# Substitutions in an antibody Fv against Campylobacterales phospholipase D

Target, phospholipase D from Campylobacterales (possibly a single domain): MKLFFILLLSINIYAQNTLYFFPQDSLEATKDIEKLITNSKENIDIAMYNFGHKKFAKLLNEAQKRGVNVNVFYDKKDVDFKDIKSKKVDKKLHTKIAIFDKRIVVFGSPNWTKKSFNNNYEVLYITDDKKLVSKFNEFFKTLD

Starting Fv: VH: EVQLQESGTELVKPGASVKISCKASGYNLTDYPMHWVKQRPEQGLEWIGYIDLLFGWIKYNEKFKVKATLTADQSSSTAYMQLNSLTSEDSAVYFCKREGDFRNFGEYWGQGTTLTVSS VL: DIELTQSPSSLSASLGGKVTITCKASQDIYKVLGWYQHKPGKGPRLLIHYANTLQPGIPSRFRGSGSGRDYSFSISNLEGGDIATYYCLQDLAHGTFGGGTKLEIK

Here is the predicted structure of the unmutated complex.
């Protein structure tokens, strides 16, 4: 009886740190995205309708310099992707998705812009759920 | 419960090779990279490298690129580190370590393998 | 190669006291730095990640701070169980540990 109760408490603690509502959680979400970029070792894939967040772009450029394979698909941008492989897609790309080391996905309503993170009501989710992440990795294979 | 069980104490001669094991239980070995760390009494801790079995990613500290070879076997849930051309400088405690979840929750260490290289 | 210079190499302090350990990186590591406790016969234990974030179950008397190249770690209200060697680790590229600080309590 009591053994099962302890296991349930452990699961609940983990789940509380994966869902963000802006503006209340926007600073925490910003910090967590910066941490994901700086902690990535191998690969970052991004499919972003509008990319204008200069600090995120700076951190991505630094990740590329230290050897992380960074790939960005966009519809609109207002940042400099120096040596990063980036491509403006020829169809409407309305997603706001980033995948870190093919194991952690960030997705939700906010474009990666200062306005979305500072001024908008938004919802954002970060997960390492294996089935969800696998579907997002397959989506990136469909982007040229 | 996540546990990492390493091979026991190893006594080997200079010039030989050794293969240190790290048996993982409580999770699927392909779900997280496995790291290796060297500890010497006077030099502290040194990161050796990691292996990500699912994606085939293997990365080494440049200092250990020739010395160490990292492998893993999903069917036995065991990660391995082979150390070649052993010298007295390879005498150390070697730890395996699994990364934590998204926020580094649940980082797990093996108990350590003591390697002694002597004539 | 990112080098970490950890200071001091050893400390002696009183029960209930406070100690501070520093770690300086050879370049900006963007707070990708952890603090570890290591006791003989056990594996290292992560106390703090991302410069200032406590691991679950670690008491708030352990604190980390810093950014850029300069980081510090403190233990307040020292207890006998805090006798250990403490390490910083940068994990921005390939992991590099600091030289360690041996804490004794007198």
């Amino acid at each position: 009886m009591k053994l099962f109760f302890i296991l349930l408490l452990s699961i609940n603690i983990y789940a509380q740190n994966t869902l963000y509502f802006f503006p209340q959680d926007s600073l925490e979400a910003t910090k967590d995205i910066e941490k994901l970029i700086t902690n990535s070792k191998e690969n970052i894939d991004i499919a972003m309708y509008n990319f204008g967040h200069k600090k995120f772009a700076k951190l991505l450029n630094e990740a590329q310099k230290r050897g992380v394979n960074v790939n960005v698909f966009y519809d609109k941008k207002d940042v400099d992707f120096k040596d990063i492989k980036s491509k403006k897609v020829d169809k409407k790309l309305h997603t706001k998705i980033a995948i870190f080391d093919k194991r952690i996905v960030v997705f939700g309503s906010p474009n990666w812009t200062k306005k979305s993170f500072n001024n908008n009501y938004e919802v954002l989710y970060i997960t390492d759920d294996k089935k969800l992440v696998s579907k997002f990795n397959e989506f990136f294979k469909t982007l040229d | 419960e996540v546990q990492l069980q390493e091979s026991g104490t190893e006594l080997v001669k200079p010039g030989a090779s050794v293969k240190i094991s790290c048996k993982a239980s409580g999770y699927n070995l392909t779900d997280y990279p496995m790291h290796w760390v060297k500890q010497r009494p006077e030099q502290g801790l040194e990161w050796i490298g990691y292996i990500d079995l699912l994606f085939g990613w293997i990365k080494y500290n440049e200092k250990f690129k020739v010395k160490a070879t990292l492998t893993a076997d999903q069917s036995s849930s065991t990660a391995y580190m082979q150390l070649n051309s052993l010298t007295s400088e390879d005498s150390a405690v070697y730890f395996c370590k699994r990364e934590g979840d998204f926020r580094n929750f649940g980082e797990y260490w093996g108990q350590g393998t003591t390697l002694t290289v002597s004539s | 190669d990112i080098e970490l210079t950890q200071s001091p190499s050893s400390l002696s302090a009183s029960l209930g006291g406070k100690v501070t350990i520093t770690c300086k990186a050879s370049q900006d590591i963007y707070k990708v730095l952890g603090w570890y406790q290591h006791k003989p016969g056990k594996g290292p234990r992560l106390l703090i990640h991302y410069a200032n974030t406590l691991q679950p179950g670690i008491p708030s008397r352990f604190r980390g701070s810093g950014s850029g190249r300069d980081y510090s770690f403190s233990i307040s209200n020292l207890e006998g169980g805090d006798i250990a060697t403490y390490y910083c680790l940068q994990d921005l590229a390939h992991g590099t540990f600091g030289g360690g600080t041996k804490l004794e309590i007198k």

The modelled site combined a helical face (target Asp32 to Asn39, and Leu59 to Arg66), charged loops around target Glu42 and Lys102, and a hydrophobic patch of target Leu36, Ile104 and Ile126. Residues are numbered sequentially along each chain, not by an antibody scheme. Every structure and binding outcome here was computed, and none was measured.

## 1. VH Leu29, VH Arg103 and VL Asn52

This variant changed VH leucine 29 to phenylalanine, VH arginine 103 to leucine and VL asparagine 52 to aspartate. Only the arginine, in CDR-H3, had steady contacts: a hydrogen bond to target Tyr20 and a salt bridge with Asp32. The predicted binding call was essentially no change, so the starting Fv remained the working design. The leucine only grazed the target, but VH Asp101 and Phe102 gained contact with target Gln16, possibly compensating.

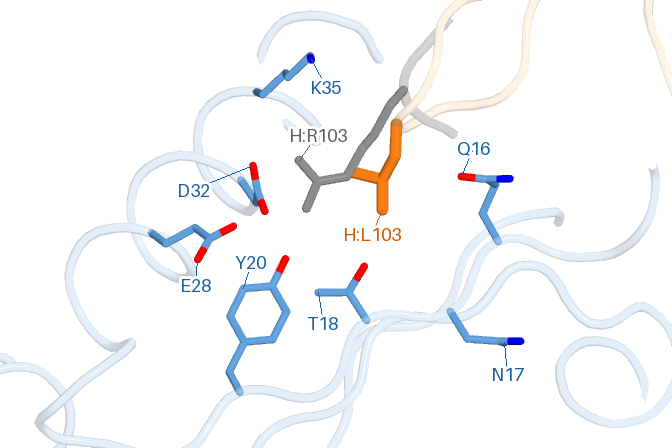
VH arginine 103 to leucine near target Gln16, Tyr20 and Asp32, with the old side chain gray, the new one orange and target residues blue. In every panel, a dashed line is a polar contact in that particular model; a bond that most other predictions lack is treated as absent in the text.

## 2. VH Arg103

VH arginine 103 to glutamine replaced the same partner of target Tyr20 and Asp32, this time alone. With this substitution, predicted binding went down sharply. No reliable pose emerged, so contacts could not explain the drop. Lost charge may have contributed, although uncharged leucine had been tolerated alongside other substitutions.

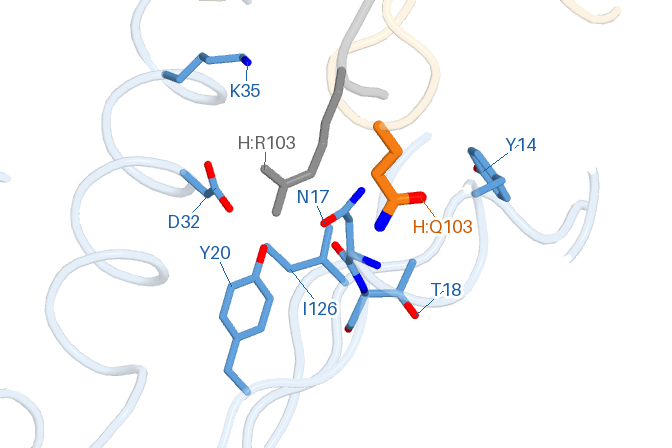
VH arginine 103 to glutamine, overlaid on the earlier pose near target Tyr20 and Asp32.

## 3. VH Arg103

VH arginine 103 to lysine exchanged the guanidinium facing target Tyr20 and Asp32 for an amine. Predicted affinity stayed about the same, and arginine was retained. Lysine formed salt bridges with target Glu28 and Asp32, suggesting that either cation suited this acidic spot.

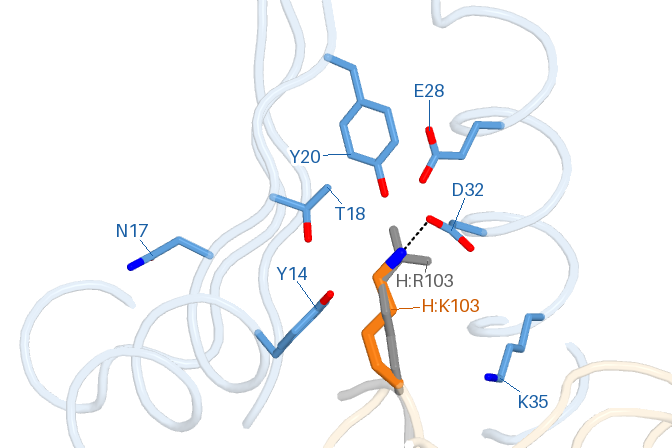
VH arginine 103 to lysine near target Tyr20, Glu28 and Asp32.

## 4. VH Tyr32, VH Phe55 and VL Leu92

The substitutions were VH tyrosine 32 to phenylalanine, VH phenylalanine 55 to asparagine and VL leucine 92 to tyrosine. The old residues had respectively brushed target Arg103, rested against Lys102 and Arg103, and contacted Thr38 and Arg66. For predicted binding the combination was beneficial, and it became the working design.

VL Tyr92 preserved the packing and added hydrogen bonds to target Arg66, while both new VH residues made only glancing contact. The added bonds may have outweighed polar contacts lost elsewhere, but no substitution was isolated.

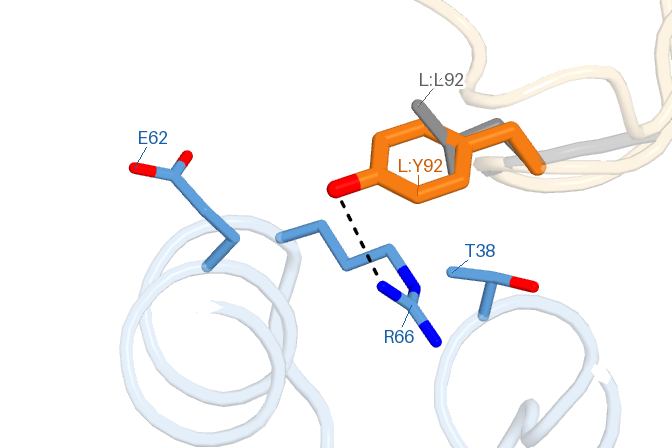
VL leucine 92 to tyrosine near target Thr38, Glu62 and Arg66.

## 5. VH Asp31, VH Leu54 and VL Asp91

This variant combined VH aspartate 31 to asparagine, VH leucine 54 to asparagine and VL aspartate 91 to glutamine. The aspartates had paired with target Lys130 and Lys41 respectively, and the leucine had lain against target Arg103. As modelled, the set appeared to impair binding and was dropped. Both salt bridges disappeared, which a new hydrogen bond from VH Asn54 to the target Lys102 backbone apparently could not offset.

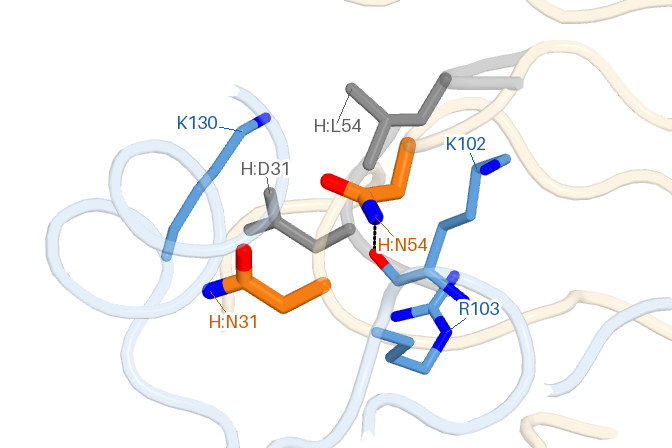
VH aspartate 31 and leucine 54, each to asparagine, near target Lys102, Arg103 and Lys130.

## 6. VH Phe102

VH phenylalanine 102 to aspartate replaced the CDR-H3 ring lying on target Leu36, Ile104 and Ile126. The computed binding call was a large loss. The variant could not be placed with confidence, but a carboxylate would probably be costly to bury against these nonpolar side chains.

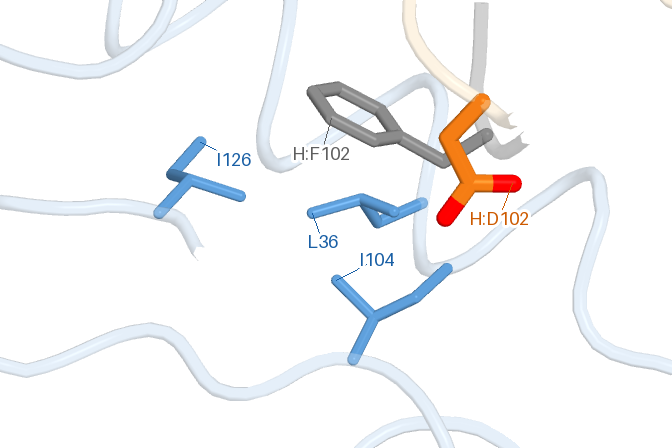
VH phenylalanine 102 to aspartate, overlaid on the earlier pose near target Leu36, Ile104 and Ile126.

## 7. VH Trp57 and VL Asp91

VH tryptophan 57 to asparagine accompanied VL aspartate 91 to tyrosine. The CDR-H2 tryptophan had covered target Glu42, Asn43, Asp101 and Lys102, and the aspartate had paired with target Lys41. With both substitutions made, predicted binding went down. VH Asn57 reached only target Glu42, and VL Tyr91 merely brushed target Asn39. The smaller footprint, the missing salt bridge or both could have been responsible.

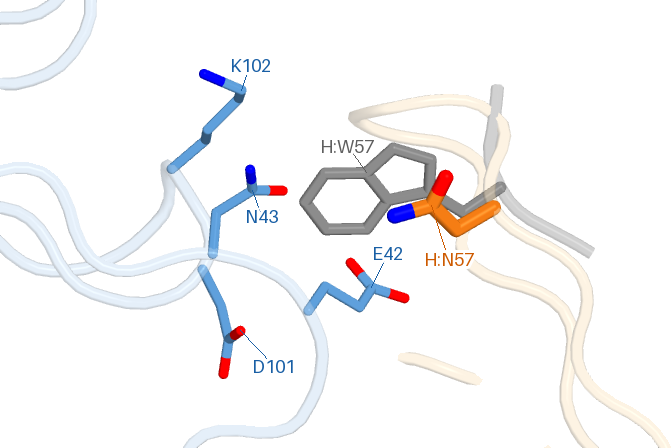
VH tryptophan 57 to asparagine near target Glu42, Asn43, Asp101 and Lys102.

## 8. VL Asn52

VL asparagine 52 to aspartate, now alone, altered a CDR-L2 position with no stable target contact. Predicted affinity went up, and the substitution entered the working design. The aspartate made no stable contact either, while VH Phe102 traded target Leu36 for Asp128. These contacts did not explain the gain, though longer-range attraction to target lysines was one possibility.

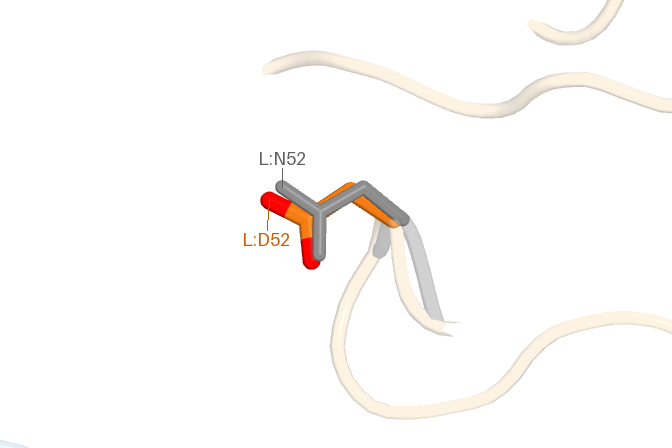
VL asparagine 52 to aspartate, with no target residue near enough to draw.

## 9. VH Asp31, Leu54 and Glu99

In VH, aspartate 31 to threonine was combined with leucine 54 to isoleucine and glutamate 99 to serine. The acids had formed salt bridges with target Lys130 and Lys41 respectively, and the leucine had touched target Arg103. For predicted binding, the set was strongly detrimental. VH Ile54 shifted onto target Lys130, and both bridges vanished along with hydrogen bonds to target Lys35. Poorer pairing with these lysines was a plausible cause.

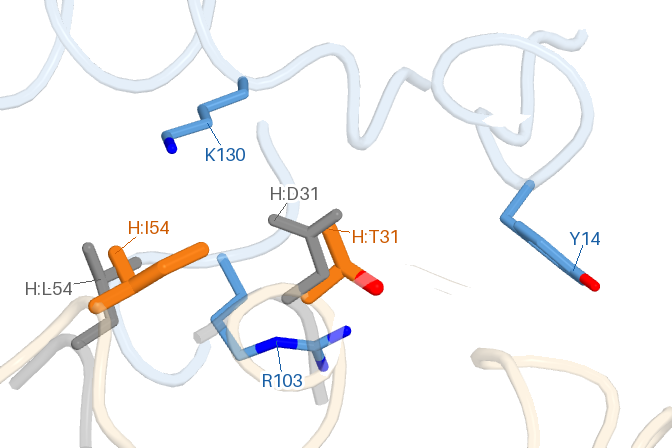
VH aspartate 31 to threonine and leucine 54 to isoleucine near target Arg103 and Lys130.

## 10. VH Gly106 and VL Tyr92

This variant changed VH glycine 106 to isoleucine and VL tyrosine 92 to tryptophan. The glycine had no steady target partner, while the tyrosine had packed against and hydrogen-bonded to target Arg66. The modelled pair appeared to enhance binding and was carried forward.

VL Trp92 kept the backbone hydrogen bond and spread across target Thr38, Glu62 and Arg66, so the larger ring may have fitted the helical face better. VH Ile106 made no steady contact but could have contributed indirectly, since its loop gained contacts with target Gln16, Thr18 and Leu36.

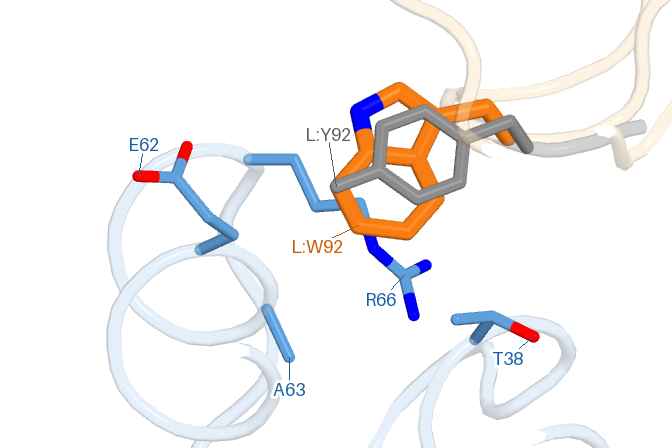
VL tyrosine 92 to tryptophan near target Thr38, Glu62 and Arg66.

## 11. VH Trp57, VL Tyr50 and VL Trp92

The substitutions were VH tryptophan 57 to histidine, VL tyrosine 50 to aspartate and VL tryptophan 92 to tyrosine. These rings had respectively covered the target surface between Glu42 and Lys102, touched Lys35 and Thr38, and spanned Thr38, Glu62 and Arg66. The predicted call was a large loss. The histidine held only target Glu42, the aspartate bonded to target Asn39, and the tyrosine held only target Arg66. Reduced aromatic coverage probably mattered, and VH Lys59 also lost its salt bridge with target Glu42.

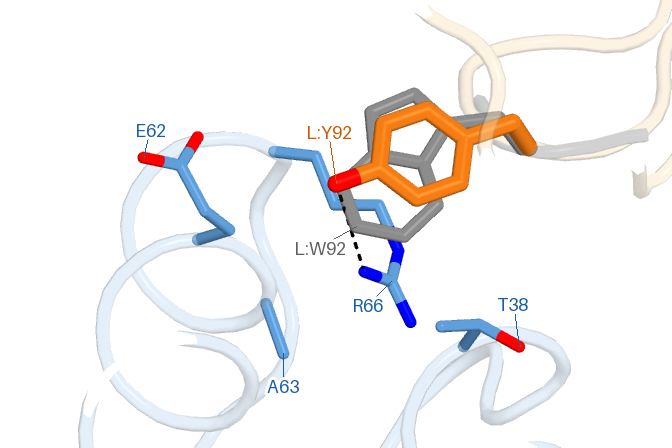
VL tryptophan 92 to tyrosine near target Thr38, Glu62 and Arg66.

## 12. VH Asp31, Tyr50 and Leu54

In VH, aspartate 31 to glutamine joined tyrosine 50 to glutamate and leucine 54 to threonine. The aspartate had engaged target Arg103 and Lys130, the tyrosine target Lys41 and Glu42, and the leucine target Arg103. With these substitutions, expected binding fell steeply. VH Gln31 bonded to target Tyr14 and Asp128, VH Glu50 paired with target Lys41, and VH Thr54 scarcely reached the target. The new polar contacts apparently could not replace the lost packing and bonds.

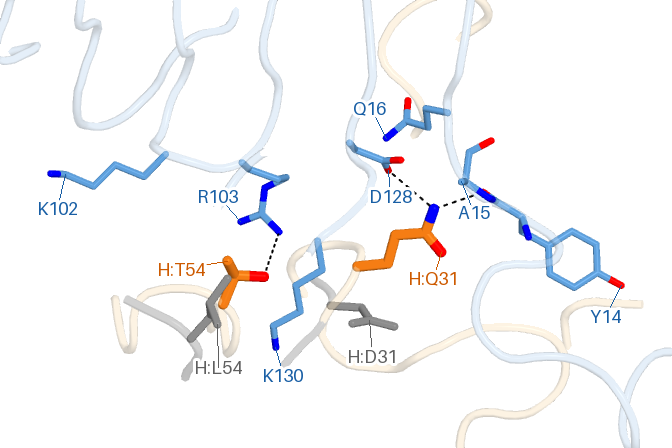
VH aspartate 31 to glutamine and leucine 54 to threonine near target Tyr14, Arg103, Asp128 and Lys130.

## 13. VH Asp31

VH aspartate 31 to tyrosine changed the CDR-H1 residue that paired with target Lys130 and made a backbone hydrogen bond to target Arg103. Predicted affinity stayed about level, and aspartate was kept. The backbone bond survived and the ring lay against target Lys130, so packing may have stood in for the salt bridge.

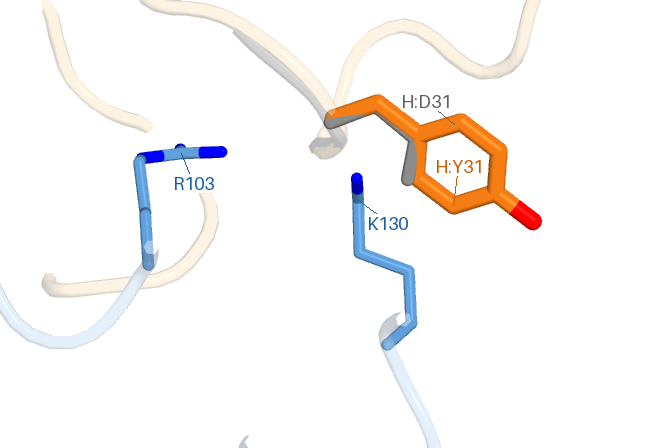
VH aspartate 31 to tyrosine near target Arg103 and Lys130, with the old binder overlaid on the new pose.

## 14. VH Trp57 and Asp101

VH tryptophan 57 to glutamate accompanied VH aspartate 101 to valine. The tryptophan had covered target Glu42, Asn43, Asp101 and Lys102, and the aspartate had hydrogen-bonded to target Gln16. The pair was detrimental to predicted binding. VH Glu57 touched only target Glu42, VH Val101 grazed target Gln16, and the VH Lys59 salt bridge was lost. Reduced packing and crowded negative charges were likely contributors.

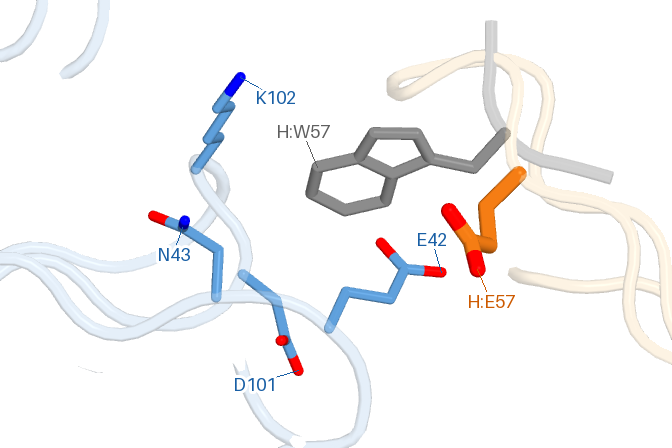
VH tryptophan 57 to glutamate near target Glu42, Asn43, Asp101 and Lys102.

## 15. VH Asp31

VH aspartate 31 to phenylalanine again replaced the partner of target Arg103 and Lys130. As modelled, it left binding essentially unaffected and was not adopted. Like tyrosine, it kept the backbone bond and rested on target Lys130, suggesting that the hydroxyl mattered little.

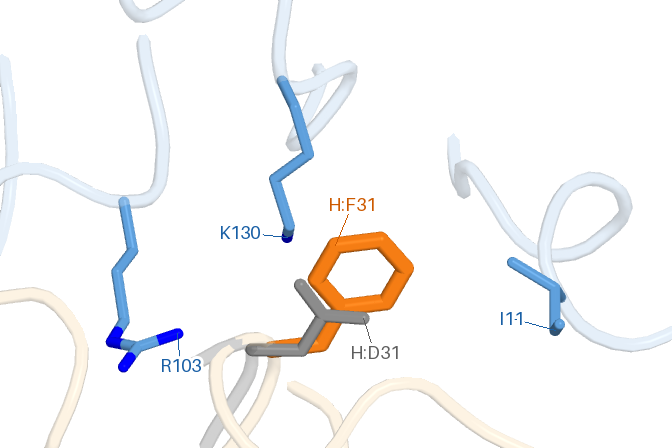
VH aspartate 31 to phenylalanine near target Ile11, Arg103 and Lys130.

## The resulting design and what the target favored

Variant 10 was the best overall, with predicted binding far better than the starting Fv. It carried Phe32, Asn55 and Ile106 in VH, and Asp52 and Trp92 in VL.

Final Fv: VH: EVQLQESGTELVKPGASVKISCKASGYNLTDFPMHWVKQRPEQGLEWIGYIDLLNGWIKYNEKFKVKATLTADQSSSTAYMQLNSLTSEDSAVYFCKREGDFRNFIEYWGQGTTLTVSS VL: DIELTQSPSSLSASLGGKVTITCKASQDIYKVLGWYQHKPGKGPRLLIHYADTLQPGIPSRFRGSGSGRDYSFSISNLEGGDIATYYCLQDWAHGTFGGGTKLEIK

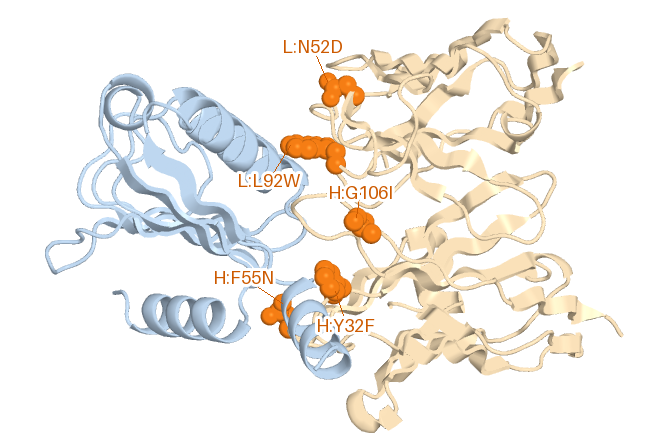
The final complex, with the target pale blue, the binder pale orange and side chains that differ from the start as orange spheres.

The predictions favored large aromatic side chains: VH Phe102 on the hydrophobic patch, VH Trp57 between target Glu42 and Lys102, and VL Trp92 on the helical face. They also favored aspartate at VL 52, despite its lack of steady contact. Combined substitutions gave less direct support for keeping Tyr50 in both chains, VH Leu54 against target Arg103, and the acids VH Glu99 and VL Asp91 beside target Lys41.

VH 31 accepted aspartate, tyrosine or phenylalanine, and VH 103 accepted arginine or lysine, with leucine tested only in combination. The predictions argued against aspartate at VH 102, glutamine at VH 103, and combinations that traded broad rings for smaller polar side chains or removed acidic partners from target Lys41.